Researcher: The target is the small subunit of ethanolamine ammonia-lyase from Paenibacillus: MEDHEKFEALKKSTPARIGVGRAGTRPLTYTMLQFRRDHAAAVDAVYGEVDETILRQLGLFTVETCYGNKETYLKRPDLGRILTDEGVAVIREKCVKQPQIQIVVSDGLSADAINANLPDVYPALLDSLSVNDLNWGTSFYVKGGRVACMDHIGEVLQPDALVLLIGERPGLVSAQSMSAYMCYKPRKGMIESDRNVISNIHRGGTPPLEAAAHIGTMLKGMLERQTSGTNFF

The starting binder is a nanobody: QLQLVESGGGLVQPGGSLRLSCEASGFTVSDYLMGWYRQAPGKQRELVAFIFPLGFTHYADSVKGRFTISRDNAKNTVYLQMNSLRPEDTAIYYCAAIDPLRGGSVIYWGKGTPVTVSS

Folding the sequences together gives this model.
């Protein structure tokens, strides 16, 4: 009972992967026999919580999307794309406006992925930005985020580019894998082909330190080329 | 107003140890992301270590297990204990302070303290 095909809207709607990230041999492809197993694993991973101690140690404050609860998050992906009015007010108050790079973290489809990888990825990313002579703004965590929440944040904070570190849908190979989604000037109307992604970030896939280095290089390239997604390459 | 003053650099033989200090004024070190960076001749400045406001630490791979970042809040001072030093650790070492609320938009730098690892 390995992978199986899933028609979960969220998985199928994930942007095409660009750059050095590997999806691993199994998380992108499912069979019908794997459908029920992968759904149960996705539910288990989504019901986990990101450790507040990790967030506090890294200095990441929390805002929420309109997702409501974990069941609604899975059934209504549109609600995970929009911050609450309270969340918008918090980032307007606390965040640097128009930063060069906005860093955002979200549990997405796996809180376990964030707990396992964020303590390694986040400091390495700060180093990578510094090496690439990139400035960053005020980082924060989004509870119940979908990838497109980066477009709403882009409307509010107006960064030159945004990187979203987000938990991936759990697969049979790893339940602790995360992705980095990146977009030049994210805003309303952006689609998957406007974004770059490095996926399969965990010790057994794309190691956190390697991922962070590639993220920094890719963001530098986005600012130089003033684009992201399919037009980046 | 905000100042960072490094000390403790010098000449040391391979395998030796040094302890760098960074005394801060104008702010409280436990409110900031504090770091040590280094720059060897002809190279870009690179991160050595971070210490986050609540005490989480991070190290560059090249120094893990040999270097330790720490702080003394009573003295408003950050330290870098450097053990098992190698010639490739030769660089000017800089203390840095980053306001977590402002991120990397503003990084405050010390003047640097030179470290030479040589026979």
């Amino acid at each position: 009972m390995e992978d199986h095909e899933k028609f979960e809207a969220l998985k199928k709607s994930t942007p095409a992967r660009i750059g050095v990230g590997r999806a691993g041999t199994r998380p992108l492809t499912y069979t019908m026999l794997q459908f029920r197993r992968d759904h149960a694993a996705a539910v288990d991973a989504v019901y986990g919580e990101v450790d507040e101690t990790i967030l506090r140690q890294l200095g990441l404050f929390t805002v929420e999307t309109c997702y409501g609860n974990k069941e609604t998050y899975l059934k209504r992906p549109d609600l995970g794309r929009i911050l609450t009015d309270e969340g918008v007010a918090v980032i307007r108050e606390k965040c640097v406006k128009q930063p060069q790079i906005q860093i955002v973290v979200s549990d997405g489809l796996s809180a376990d992925a964030i707990n396992a990888n964020l303590p390694d990825v986040y400091p390495a990313l700060l180093d990578s930005l510094s090496v690439n002579d990139l400035n960053w703004g005020t980082s924060f965590y989004v509870k119940g985020g979908r990838v497109a929440c980066m477009d709403h944040i882009g409307e509010v904070l107006q960064p030159d580019a945004l990187v979203l570190l987000i938990g991936e849908r759990p697969g049979l190979v790893s339940a602790q894998s995360m992705s980095a989604y990146m977009c030049y000037k994210p805003r309303k109307g952006m689609i998957e082909s406007d974004r770059n992604v490095i996926s399969n970030i965990h010790r057994g896939g794309t190691p956190p330190l390697e991922a962070a280095a590639h993220i920094g290089t890719m963001l530098k390239g986005m600012l130089e080329r003033q684009t992201s997604g399919t037009n980046f390459f | 107003q905000l100042q960072l003053v490094e000390s403790g650099g010098g000449l040391v033989q391979p395998g030796g140890s040094l302890r760098l200090s960074c005394e801060a004024s104008g702010f409280t070190v436990s409110d900031y992301l504090m770091g040590w960076y280094r720059q060897a001749p002809g190279k870009q400045r690179e991160l050595v270590a971070f210490i986050f406001p609540l005490g989480f630490t991070h190290y560059a791979d090249s120094v893990k297990g040999r270097f330790t970042i720490s702080r003394d809040n009573a003295k408003n001072t950050v330290y870098l204990q450097m053990n098992s030093l190698r010639p490739e650790d030769t660089a000017i070492y800089y203390c840095a302070a980053i306001d977590p609320l402002r991120g990397g938009s503003v990084i405050y730098w010390g003047k640097g303290t030179p470290v030479t690892v040589s026979s």

Where does it sit?

Modeller: All structures and binding effects here are predictions, and nothing is measured. Numbering runs sequentially along each chain. The binder's CDR2 loop lays Phe50, Phe52, Phe56 and His58 over a largely helical patch including target Gln57, Leu58, Tyr122, Pro123 and Leu126. Its CDR3 backbone hydrogen-bonds to target Trp136 and Thr138.

Researcher: What if binder leucine 54 goes to histidine, phenylalanine 56 to isoleucine and glycine 103 to isoleucine?

Modeller: This step is expected to hurt greatly. Leu54 and Phe56 originally lie against target Gln57, and Gly103 grazes target Trp136. The variant cannot be placed reliably, and no single edit can be blamed.

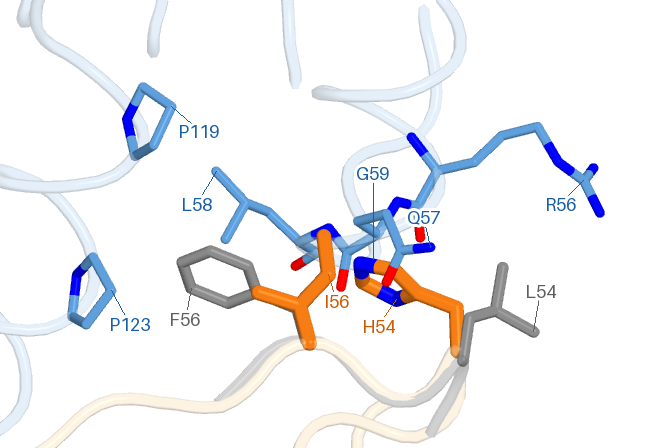
Phenylalanine 56 to isoleucine and leucine 54 to histidine are overlaid on the earlier pose, old side chains gray and new ones orange, with target residues including Gln57 blue. Here and below, any dashes link polar atoms that lie close in one sampled model; a bond that most other predictions lack is treated as absent in the text.

Researcher: And arginine 102 to glycine?

Modeller: That is predicted to destabilize the complex. Both residues only brush target Val96 and Trp136, so contacts explain little; glycine may loosen the loop.

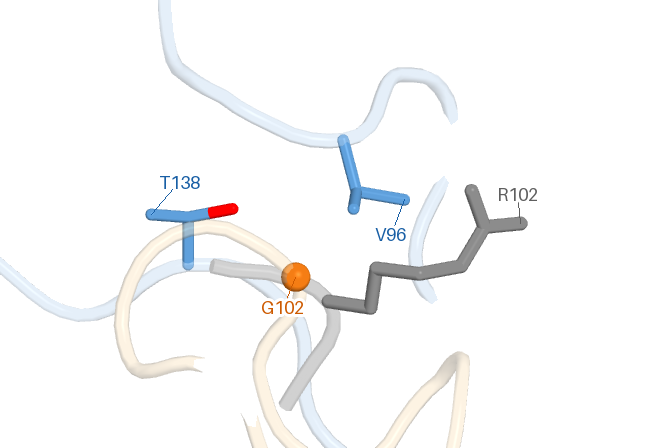
Arginine 102 to glycine appears with target Val96 and Thr138.

Researcher: What about histidine 58 to tyrosine?

Modeller: It is expected to help. Tyrosine keeps the contact with target Pro123 and adds target Asp120, perhaps because its larger ring covers more of the helix. Tyr58 joins the parent sequence, the design each new step builds on.

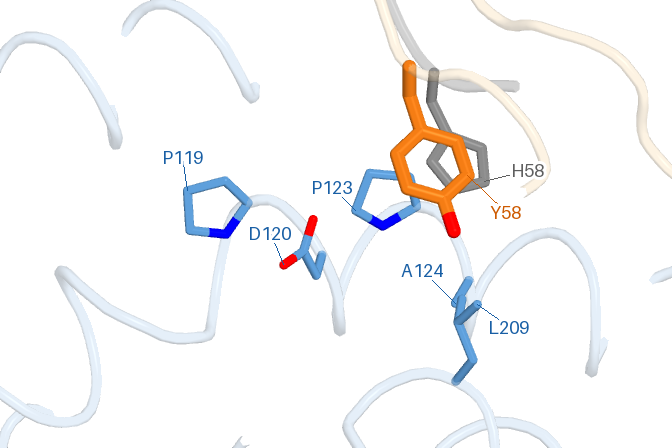
Histidine 58 to tyrosine appears with target Asp120 and Pro123.

Researcher: Then tyrosine 58 to leucine?

Modeller: Strong destabilization is predicted. The ring resting on target Asp120 and Pro123 is gone, and no dependable placement emerges. Hydrophobicity alone seems insufficient here.

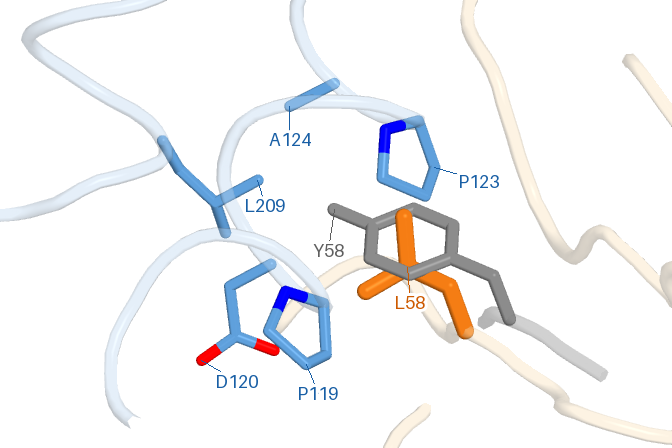
Tyrosine 58 to leucine appears with target Asp120 and Pro123.

Researcher: How does phenylalanine 52 to valine fare?

Modeller: It is expected to hurt badly. Phenylalanine spans target Leu58, Tyr122 and Pro123, whereas valine meets target Leu58 and Gly59 with the binder sitting differently. Valine is probably too short to bridge the two helices.

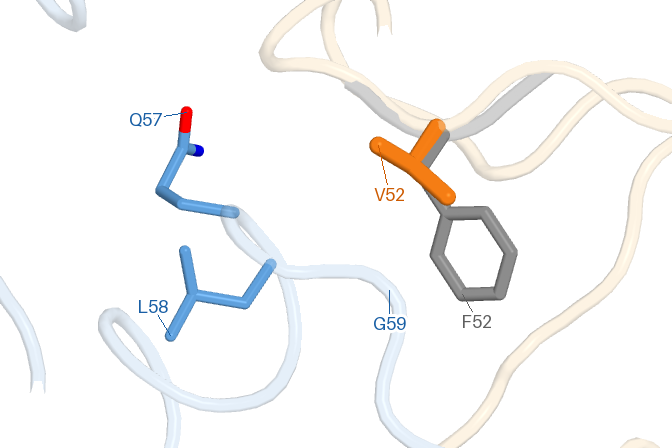
Phenylalanine 52 to valine appears near target Leu58 and Gly59, with the old binder overlaid on the new pose.

Researcher: Suppose we combine phenylalanine 50 to leucine, leucine 54 to threonine and tyrosine 58 to leucine?

Modeller: Together they are predicted to destabilize the complex severely. The old side chains cover target Arg56, Asp120, Pro123 and Leu126; the smaller set yields no trustworthy arrangement. Leucine at binder position 58 is already unfavorable alone, leaving the other edits' roles unclear.

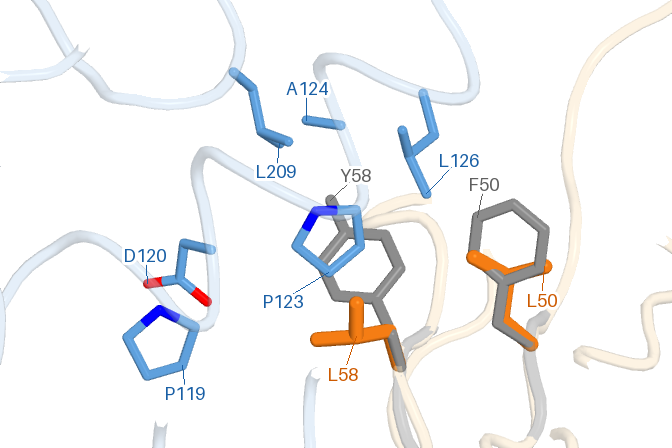
Tyrosine 58 to leucine and phenylalanine 50 to leucine are overlaid on the earlier pose near target Pro123 and Leu126.

Researcher: What of tyrosine 58 to aspartate?

Modeller: This is expected to hurt greatly. Its contacts are uncertain, but aspartate removes the ring from target Pro123 and could bring a repelling negative charge near target Asp120.

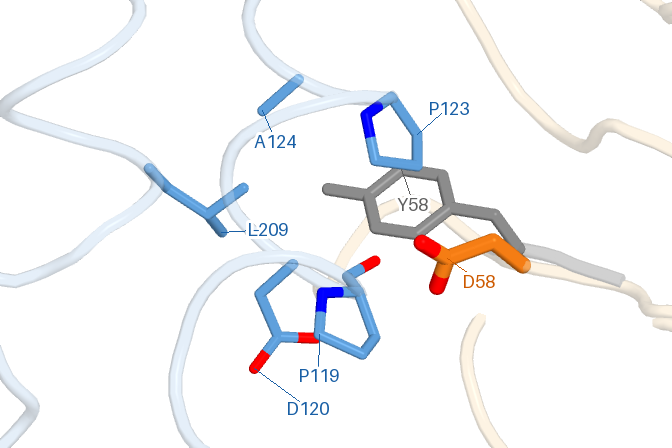
Tyrosine 58 to aspartate is overlaid on the earlier pose near target Asp120 and Pro123.

Researcher: And tyrosine 58 to aspartate with glycine 103 to lysine and serine 105 to threonine?

Modeller: The prediction is a large destabilization. In the parent sequence, Ser105 touches target Asn135 and shares a backbone hydrogen bond with target Trp136. The variant has no reliable placement, and the aspartate alone might account for that.

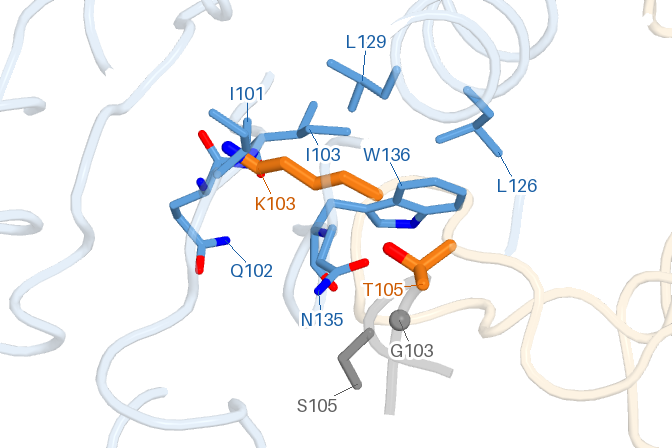
Glycine 103 to lysine and serine 105 to threonine are overlaid on the earlier pose near target Asn135 and Trp136.

Researcher: What does glycine 104 to serine do?

Modeller: It is predicted to stabilize the complex. Serine keeps glycine's backbone hydrogen bond to target Trp136, adds another to that residue's backbone and nestles against it. A small hydroxyl seems well suited to this exposed main chain. Binder Tyr58 meanwhile trades target Asp120 for Ala124. Ser104 enters the parent sequence.

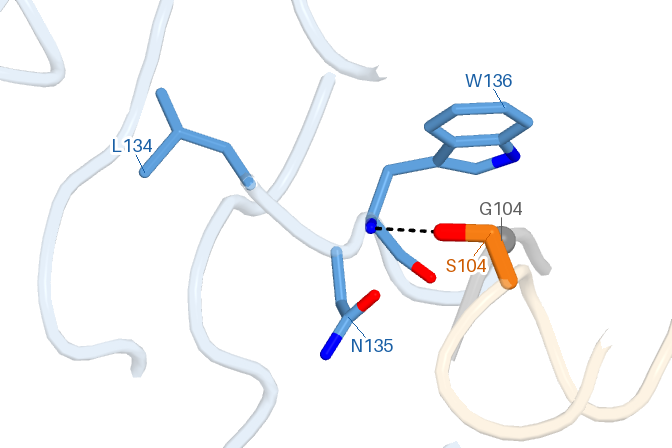
Glycine 104 to serine appears with target Asn135 and Trp136.

Researcher: Then serine 104 to tyrosine?

Modeller: That is expected to hurt severely. Serine's hydrogen bonds to target Trp136 give way to an uncertain arrangement, possibly because a bulky ring cannot fit where the backbones meet.

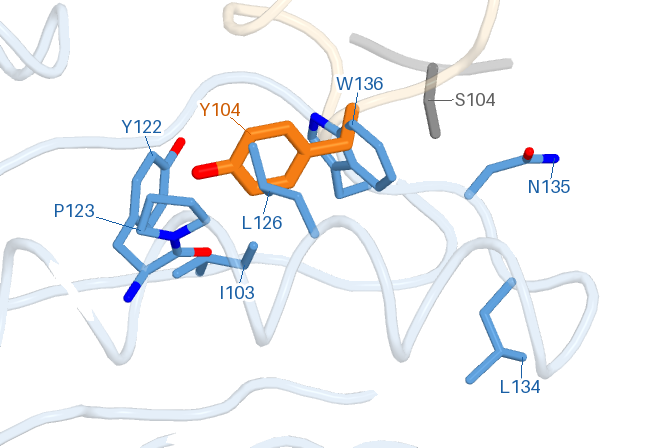
Serine 104 to tyrosine is overlaid on the earlier pose near target Leu126 and Trp136.

Researcher: How about phenylalanine 50 to valine?

Modeller: The complex is predicted to be greatly destabilized. The ring lies on target Pro123 and Leu126, while valine makes no lasting contact. Binder Phe52 also loses target Tyr122, and binder Phe56 its hydrogen bond to target Gln57, suggesting that Phe50 helps seat the whole loop.

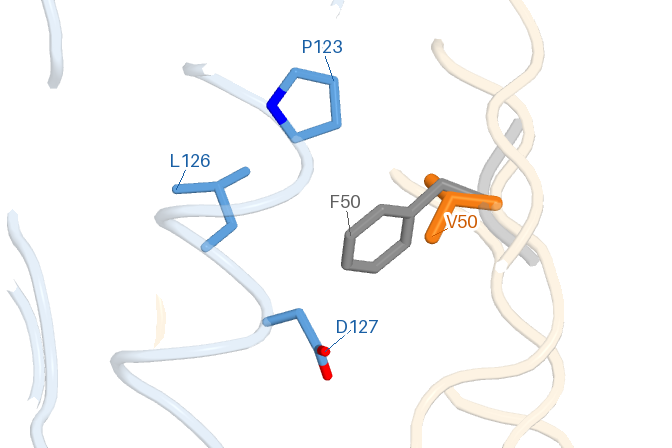
Phenylalanine 50 to valine appears with target Pro123 and Leu126.

Researcher: And leucine 54 to glutamine?

Modeller: It is expected to hurt a great deal. Contact moves from target Arg56 to Gln57 and Gly59. Although binder Tyr37 gains a hydrogen bond to target Asp127, binder Phe50 leaves target Leu126, binder Phe56 loses its bond to target Gln57, and binder Lys64 nears the similarly charged target Arg203. The polar replacement appears to disturb packing well beyond its own position.

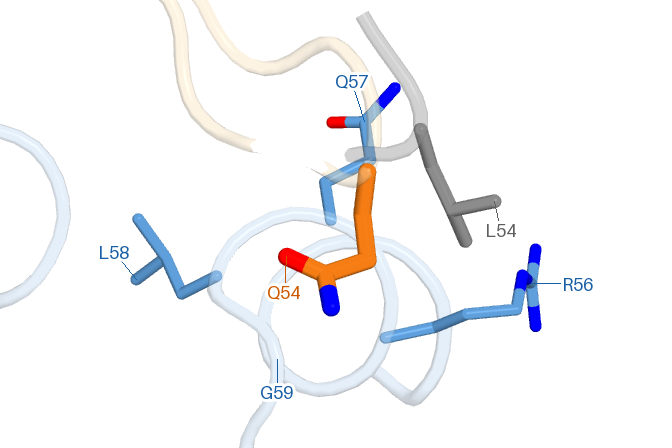
Leucine 54 to glutamine appears with target Arg56, Gln57 and Gly59.

Researcher: What happens with phenylalanine 52 to leucine?

Modeller: This edit is predicted to destabilize the complex strongly. Of target Leu58, Tyr122, Pro123 and Leu126, leucine retains only the first. Neighboring binder residues gain contacts, but Phe56 loses its hydrogen bond to target Gln57. As with valine, the ring's reach seems to be missing.

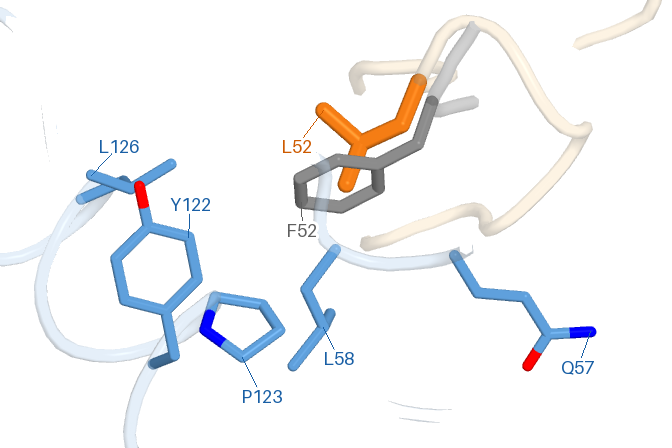
Phenylalanine 52 to leucine appears with target Leu58, Tyr122, Pro123 and Leu126.

Researcher: What about tyrosine 58 to histidine, leucine 101 to arginine and serine 104 to glycine?

Modeller: The combination is expected to hurt greatly. Histidine lacks tyrosine's contact with target Ala124, and glycine lacks serine's extra hold on target Trp136, though binder Ser105 regains a backbone bond there. Arginine preserves the backbone bond to target Thr138. Undoing two favorable edits plausibly contributes, but arginine's share is unknown.

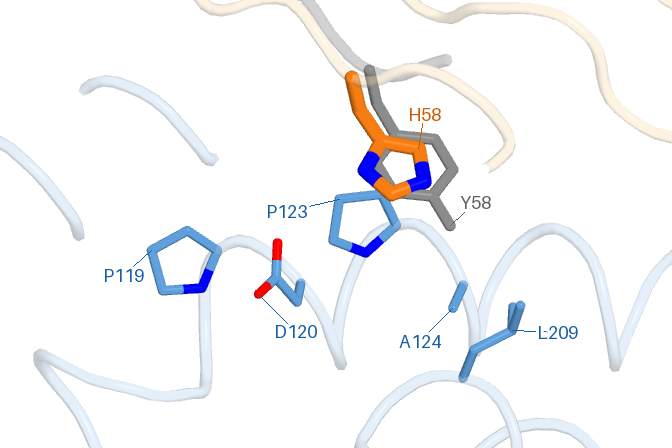
Tyrosine 58 to histidine appears with target Pro123 and Ala124.

Researcher: And leucine 33 to isoleucine, serine 105 to proline and valine 106 to lysine?

Modeller: Severe destabilization is predicted. Binder residue 33, in CDR1, still grazes target Leu126, proline loosens the contact with target Asn135, and binder residue 106 has no consistent partner either way. Contacts form with target Asp127, but binder Phe50 leaves target Leu126 and binder Phe56 loses its bond to target Gln57. Proline may distort CDR3, although this step does not isolate it.

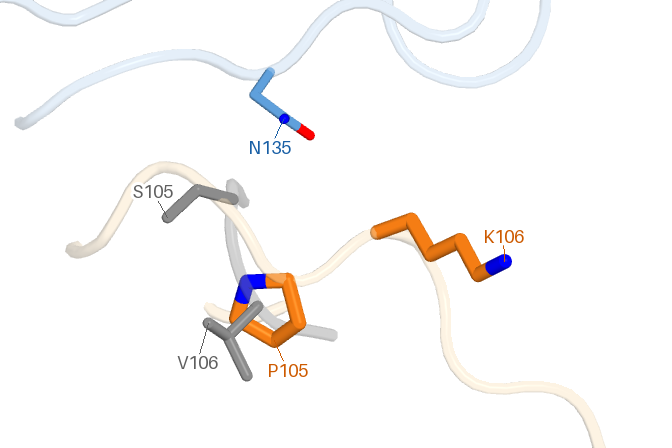
Serine 105 to proline and valine 106 to lysine appear with target Asn135.

Researcher: How about leucine 33 to isoleucine, proline 53 to leucine and phenylalanine 56 to leucine?

Modeller: This step is expected to help, and all three edits join the parent sequence. Where Pro53 has no steady partner, Leu53 rests on target Gln57 and bonds to it backbone to backbone. Binder Phe52 and Leu54 also gain contact with that glutamine. Leu56 keeps target Gln57 and Pro119 but drops target Leu58, Ile33 still grazes target Leu126, and binder Ser105 leaves target Asn135. Replacing proline frees a backbone NH for hydrogen bonding, a plausible explanation, but the credit belongs to the set.

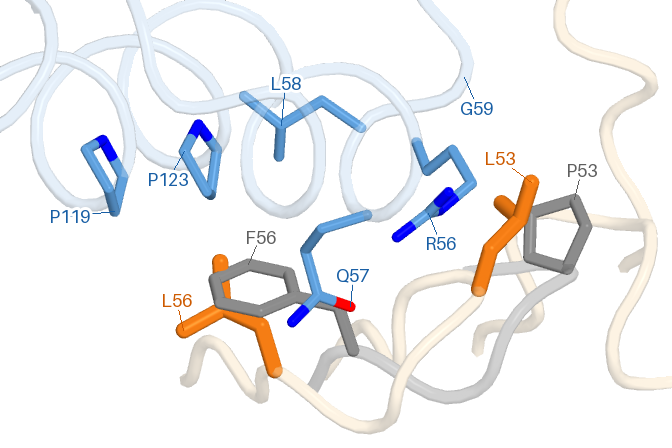
Phenylalanine 56 to leucine and proline 53 to leucine appear with target Gln57, Leu58 and Pro119.

Researcher: And phenylalanine 52 to lysine, leucine 53 to tyrosine and arginine 102 to tyrosine?

Modeller: They are expected to hurt badly. Beforehand, Phe52 spans the hydrophobic patch, Leu53 holds target Gln57 and Arg102 skims the surface; afterwards, placement is unreliable. Burying lysine's charge could be costly, but the effects cannot be separated.

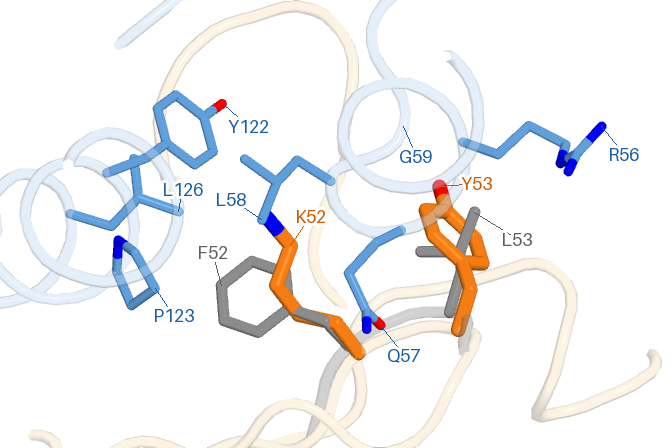
Phenylalanine 52 to lysine and leucine 53 to tyrosine are overlaid on the earlier pose near target Gln57 and Tyr122.

Researcher: Which design comes out best overall?

Modeller: It carries Ile33, Leu53, Leu56, Tyr58 and Ser104, which together are predicted to stabilize the complex greatly over the start, with a confidently modelled interface: QLQLVESGGGLVQPGGSLRLSCEASGFTVSDYIMGWYRQAPGKQRELVAFIFLLGLTYYADSVKGRFTISRDNAKNTVYLQMNSLRPEDTAIYYCAAIDPLRGSSVIYWGKGTPVTVSS

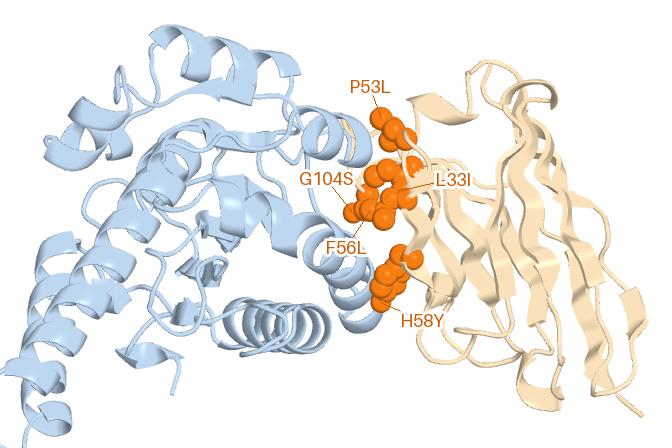
The whole final complex shows the target in pale blue, the binder in pale orange and changed side chains as orange spheres.

Researcher: What does this target want from a binder?

Modeller: The predictions favor phenylalanines at binder positions 50 and 52, covering the patch formed by target Leu58, Tyr122, Pro123 and Leu126. They favor tyrosine at binder position 58, which ends up against target Pro123 and Ala124 and hydrogen-bonded to target Asp127. Binder residues 53 to 56 offer backbone hydrogen bonds to target Gln57, with leucines at 53, 54 and 56 supported as a group. In CDR3, a small serine at 104 holds target Trp136, while the backbone at 101 holds target Thr138.

On the binder, the predictions argue against replacing the rings at 50, 52 and 58 with smaller aliphatic side chains, and against aspartate at 58, glutamine at 54, glycine at 102 or a bulky ring at 104.